# Substitutions in a minibinder against a bacterial DUF2249 protein

The target was a bacterial DUF2249 domain-containing protein.

Target sequence: MALRWVESMNEIQLDNRGLHPPEPMIRILEALDNMNGPGKLTAIMERQPRFLFPELETRGLRYTCEPNGEGYLLTVERDA

Starting binder sequence: QQELKELLKKMAKLLKELKNKDLSPKIKSFFKRMFEQMKKKIESGEDEDPEEVEDAFDAMKSLSKNR

Co-folded model of the target and the binder:
């Protein structure tokens, strides 16, 4: 039974606190570019990456960005 | 309005400099798309948050300096 292998194949966690723009967005995009196949990226952000959302949509990626403490937690998923 | 158009001109120059930087084509395309979206909003007369335009300019300027 391989119930968890797909969801754990590519998991990337980034902490983008303390970085100056545009470095948080670049780190996210570089991590997504290096993700071979389906996977999930989460990133701790100090602010909403508003310019990133249209780019994620252009790439066909699902995402959420929800308040998390004083900042935000961004989740990006790539399907198979 | 006029200040936002001047920022767009400066960003267009920074975008040209970005073509020669050691960044992936996909990241370069992201900054190009970001610029085009802001340009479209400003030229159409839509209200655009000046702070967001300045943030985009600062990001591109920092990228040009540090890469």

All structures and binding effects reported here were predicted computationally, and none was measured.

1. The first candidate carried A59R in binder helix 3, where alanine lay against target loop residues P21 and P22. Predicted affinity fell sharply, and the starting design remained the parent sequence. No reliable binding pose emerged, so the cause was uncertain, although arginine's broad guanidinium group may have fitted poorly here.

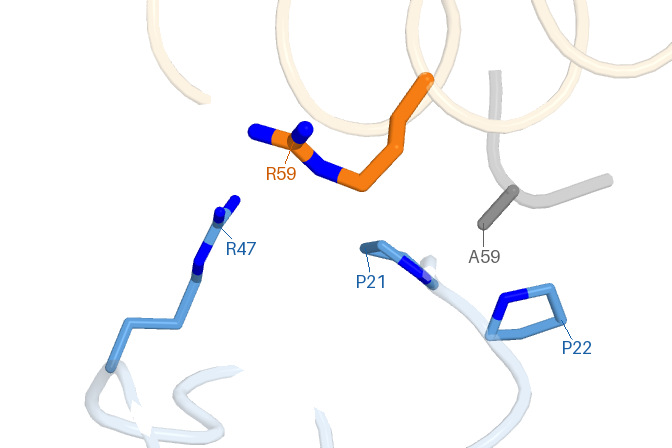
A59R overlaid on the earlier design's pose near target P21, P22 and R47, with the old side chain gray, the new one orange and target residues blue. Only one of the repeated predictions is pictured each time, with dashes for its possible hydrogen bonds; the text counts only contacts that most of the models share.

2. F30S, in binder helix 2, replaced a ring that contacted target M25, L29, F51 and E55. The resulting binder was predicted to be looser than the parent sequence. The pose shifted, and serine touched target L29 and hydrogen-bonded to E55 and R59, but missed M25 and F51. The polar bonds apparently could not compensate for lost hydrophobic packing.

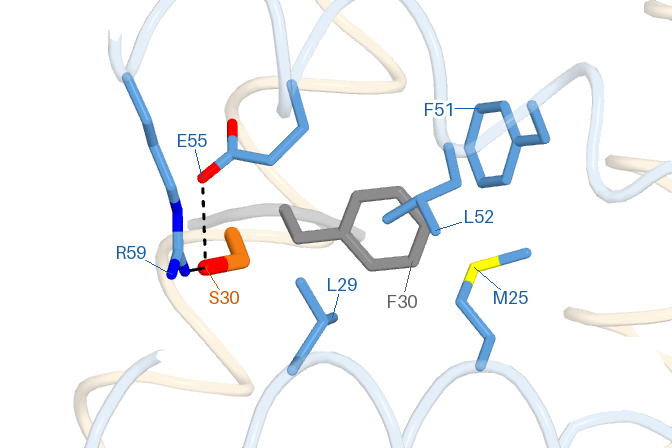
F30S with target M25, L29, F51, L52, E55 and R59.

3. Binder R33, in helix 2, formed a salt bridge with target E55 while lying near the like-charged target R59. The R33I variant showed much poorer predicted binding. It could not be placed reliably on the target, plausibly because isoleucine offered E55 no charged partner.

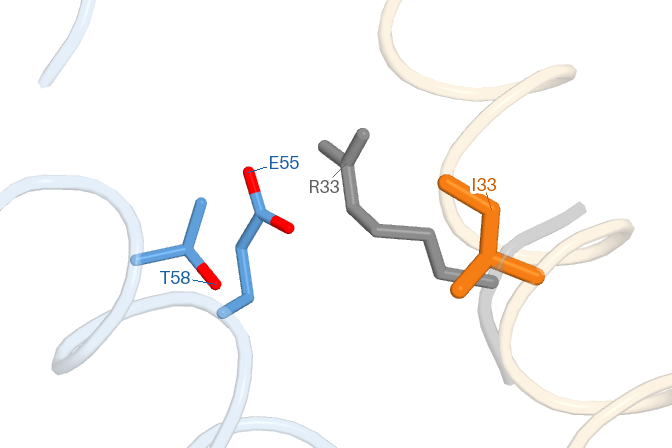
R33I with target E55 and T58.

4. F30M revisited the binder ring that lay against target M25, L29, F51 and E55. Predicted binding was on par with that of the parent sequence, which was retained. Methionine kept contact with target M25 and E55, and nearby packing rearranged. A sizeable nonpolar side chain therefore seemed sufficient, even without a ring.

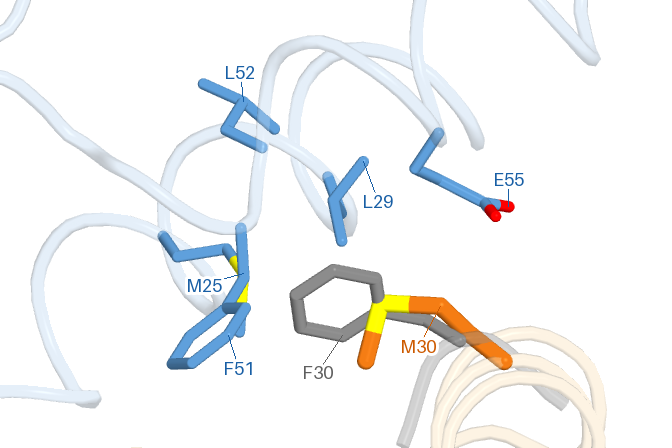
F30M with target M25, L29, F51, L52 and E55.

5. K26S shortened a lysine in binder helix 2 that only grazed target D33 and R59. Next to the parent sequence, this variant was predicted to bind better, and it became the new parent. Serine hydrogen-bonded to both target residues, although the salt bridge from binder E52 to target R50 was lost. A small hydroxyl probably suited this mixed-charge pair better than a long, positive side chain.

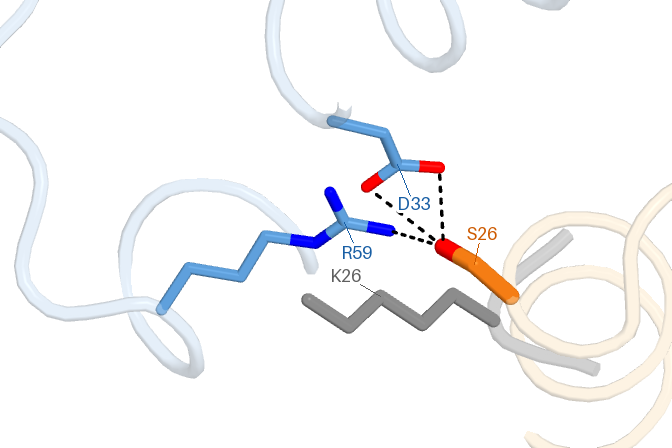
K26S with target D33 and R59.

6. E46I altered a binder loop residue with no stable target contact. Predicted affinity increased, and the substitution joined K26S in the parent sequence for the candidates that followed. Isoleucine also stayed clear of the target, but binder D49 gained a salt bridge with target R50, and binder E52 settled against that same arginine. The benefit was presumably indirect, perhaps through the loop's conformation.

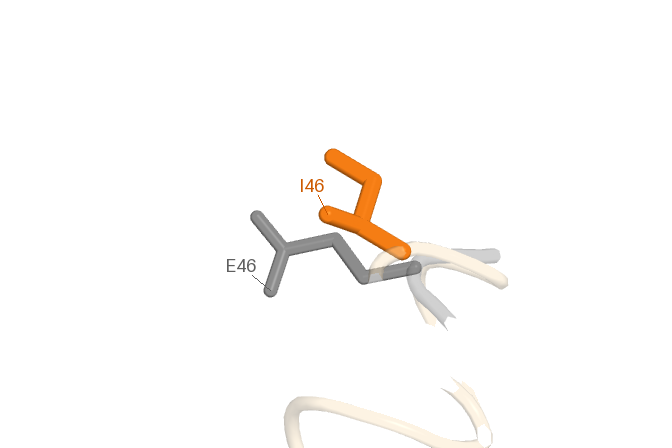
E46I, with no target residue close enough to be drawn.

7. L63F enlarged a side chain in binder helix 3 that rested on target P22. The resulting binder was predicted to be far looser than the parent sequence. Phenylalanine reached both target P22 and I26, while binder E52 lost its packing against target R50. The ring may have disturbed the seating of helix 3, but the contacts did not explain so large a loss.

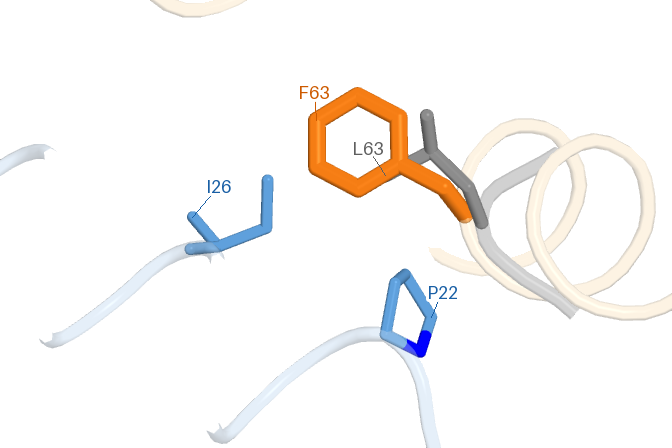
L63F with target P22 and I26.

8. A56G removed a methyl group in binder helix 3 that contacted target F51. The variant showed much poorer predicted binding. Glycine scarcely reached F51, and binder D55 also left that ring, forming a salt bridge with target R47. Lost packing and glycine's tendency to destabilize helices may both have contributed.

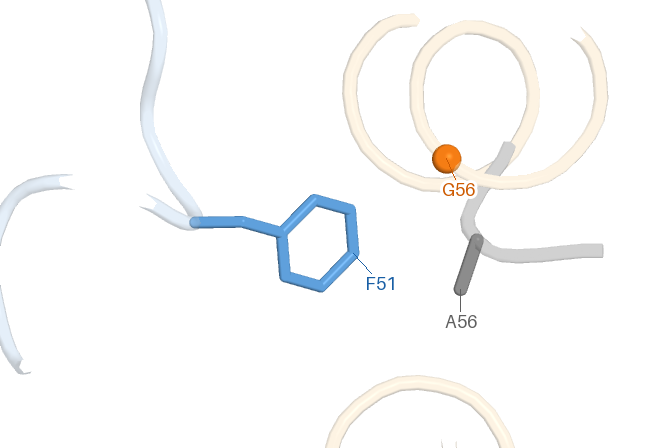
A56G with target F51.

9. F31H changed a ring in binder helix 2 that lay against target P22 and I26. Predicted binding was far worse than that of the parent sequence. No dependable pose was obtained, suggesting that the smaller, more polar imidazole suited this hydrophobic surface poorly.

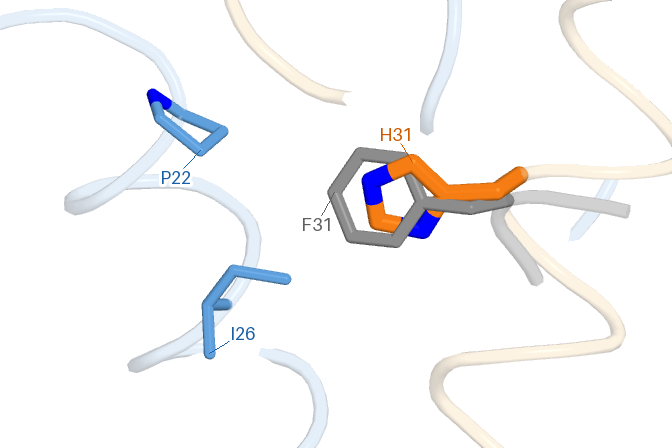
F31H with target P22 and I26.

10. S62N replaced a serine in binder helix 3 that hydrogen-bonded to the backbone of target P21. Next to the parent sequence, the variant was predicted to bind less well. Asparagine kept that bond, but binder D49 and E52 both lost contact with target R50. Accommodating the larger amide may have moved the far end of the helix.

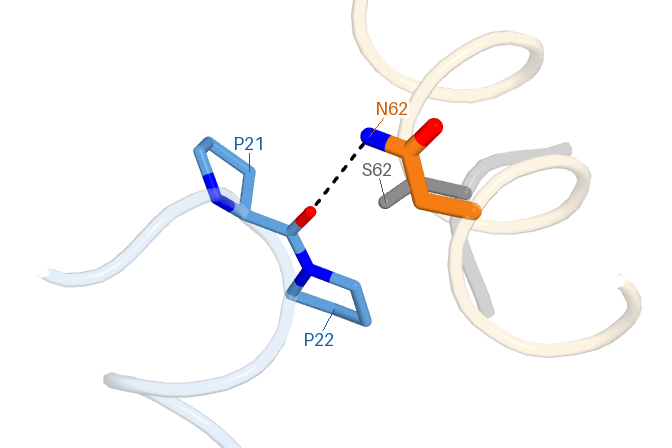
S62N with target P21 and P22.

11. E52D shortened a side chain in binder helix 3 that lay along target R50 and F51. Predicted affinity decreased. Aspartate formed a salt bridge with R50 but no longer packed against F51, and the bridge from binder D49 disappeared. The candidate thus appeared to exchange one ion pair for another while giving up packing.

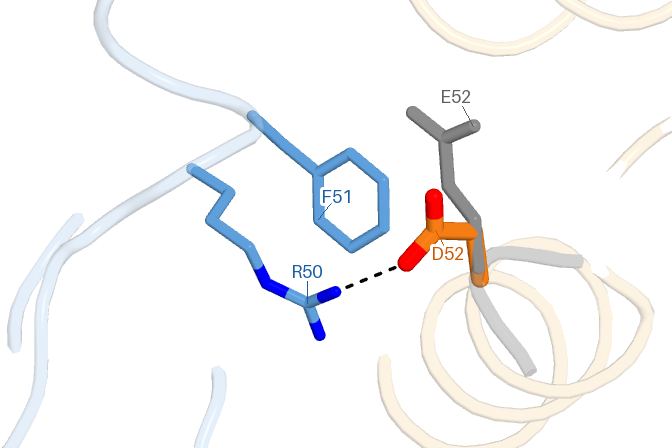
E52D with target R50 and F51.

12. E52S removed both length and charge from the same binder contact with target R50 and F51. The resulting binder was predicted to be looser than the parent sequence. Serine only brushed F51, and binder D55 lost its hold on that ring. Together with E52D, this suggested that glutamate's reach mattered and that charge alone was insufficient.

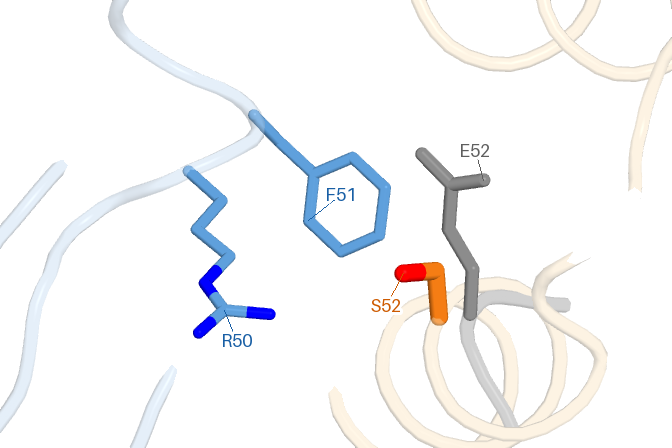
E52S with target R50 and F51.

13. A59M lengthened a binder alanine that, in the current parent sequence, made only marginal contact with target P22. The variant showed poorer predicted binding. Methionine reached target P22, M25 and F51, but binder F31 lost contact with target I26. Filling this space may have come at the expense of existing packing.

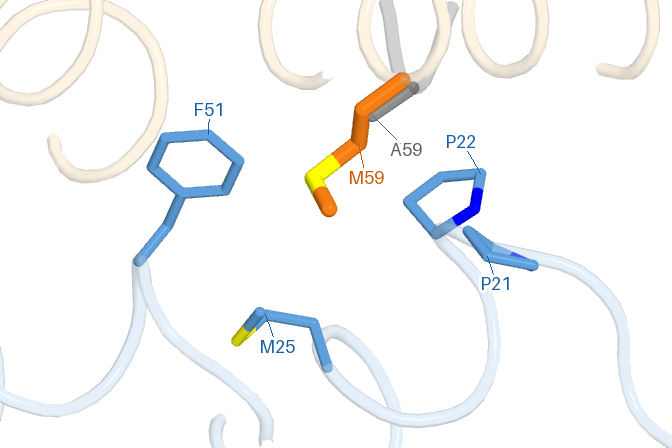
A59M with target P21, P22, M25 and F51.

14. A59K placed lysine at the same binder position, where alanine grazed target P22. Predicted binding was on par with that of the parent sequence, so alanine was retained. Lysine lay along target P21, P22, M25 and F51 without disrupting other contacts. Neither length nor positive charge alone could therefore explain the A59M and A59R results, although A59R had been made in an earlier parent.

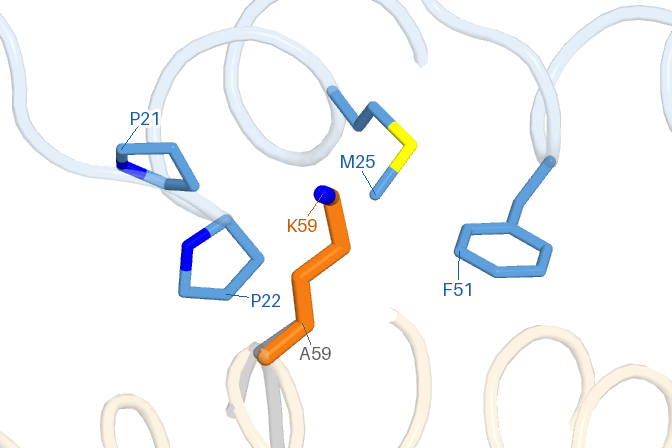
A59K with target P21, P22, M25 and F51.

15. M38W enlarged a side chain in binder helix 2 that contacted target F51. Next to the parent sequence, the variant was predicted to bind far worse. Tryptophan still touched F51, but binder F31, D49 and D55 lost their contacts with target P22, R50 and F51, respectively. The rigid indole probably crowded a site that flexible methionine had fitted.

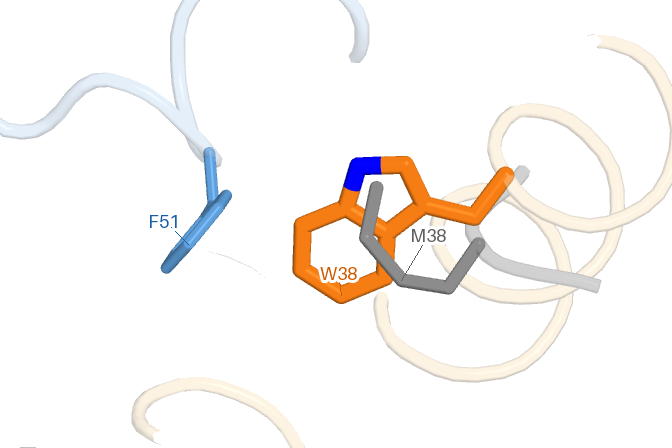
M38W with target F51.

16. R33H replaced the binder arginine that paired with target E55 near target R59. Predicted affinity dropped steeply. Histidine hardly reached E55, and binder contacts with target I26 and R50 were also lost. As with R33I, the likely cause was the missing salt bridge, which seemed to outweigh any repulsion from target R59.

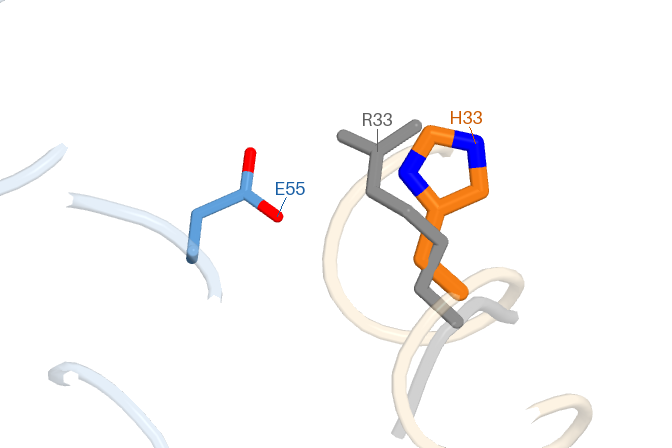
R33H with target E55.

17. L63Q put a polar amide in place of the binder leucine resting on target P22. The resulting binder was predicted to be far looser than the parent sequence. Its position on the target could not be modelled reliably. Taken with L63F, this suggested that the site favored a nonpolar side chain of moderate size.

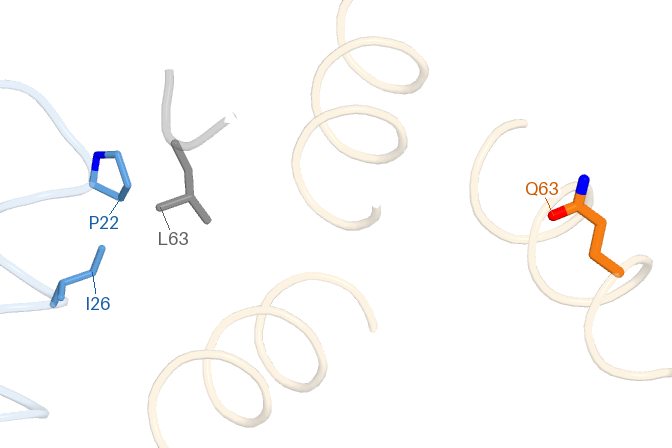
L63Q overlaid on the earlier design's pose near target P22 and I26.

18. S26W replaced the binder serine that hydrogen-bonded to target D33 and R59. The variant showed much poorer predicted binding. Tryptophan lay against target L29, D33 and R59 without those hydrogen bonds, and binder contacts with target P22, R50 and F51 were lost elsewhere. Consistent with K26S, a small polar residue appeared to suit this site best.

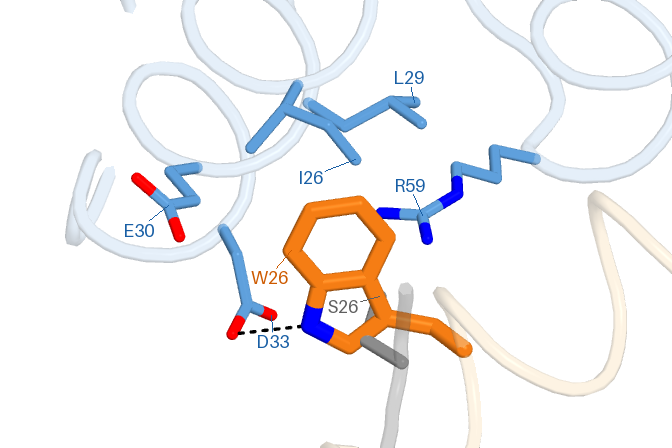
S26W with target I26, L29, E30, D33 and R59.

The best design overall combined K26S and E46I. It was predicted to bind far better than the starting design, and its interface was modelled with confidence.

Final binder sequence: QQELKELLKKMAKLLKELKNKDLSPSIKSFFKRMFEQMKKKIESGIDEDPEEVEDAFDAMKSLSKNR

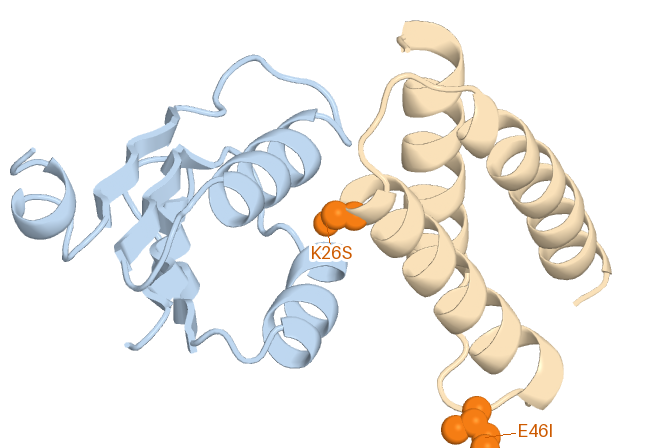
The final complex, with the target pale blue, the binder pale orange and side chains that differ from the start as orange spheres.

The predictions favored a binder that covered the target's hydrophobic surface at P22, M25, I26, L29 and F51 with closely fitted nonpolar side chains. In the binder, these were phenylalanine or methionine at 30, phenylalanine at 31, methionine at 38, alanine at 56 and leucine at 63. Binder I27 and M34 also contributed packing but were not varied.

Around that surface, the predictions favored polar side chains of the right length. Binder S26 hydrogen-bonded to target D33 and R59, binder R33 paired with target E55, and binder S62 bonded to the backbone of target P21. Binder E52 lay along target R50 and F51, while binder D49 and D55 formed salt bridges with that arginine. Isoleucine was preferred to glutamate at binder position 46, despite making no stable target contact.

The predictions argued against bulky rings at binder positions 26, 38 and 63, polar replacements at 30, 31 and 63, shorter side chains at 52 and 56, and loss of the arginine at 33. Binder position 59 tolerated lysine but gained nothing from longer side chains, so touching more of the target did not by itself improve predicted binding.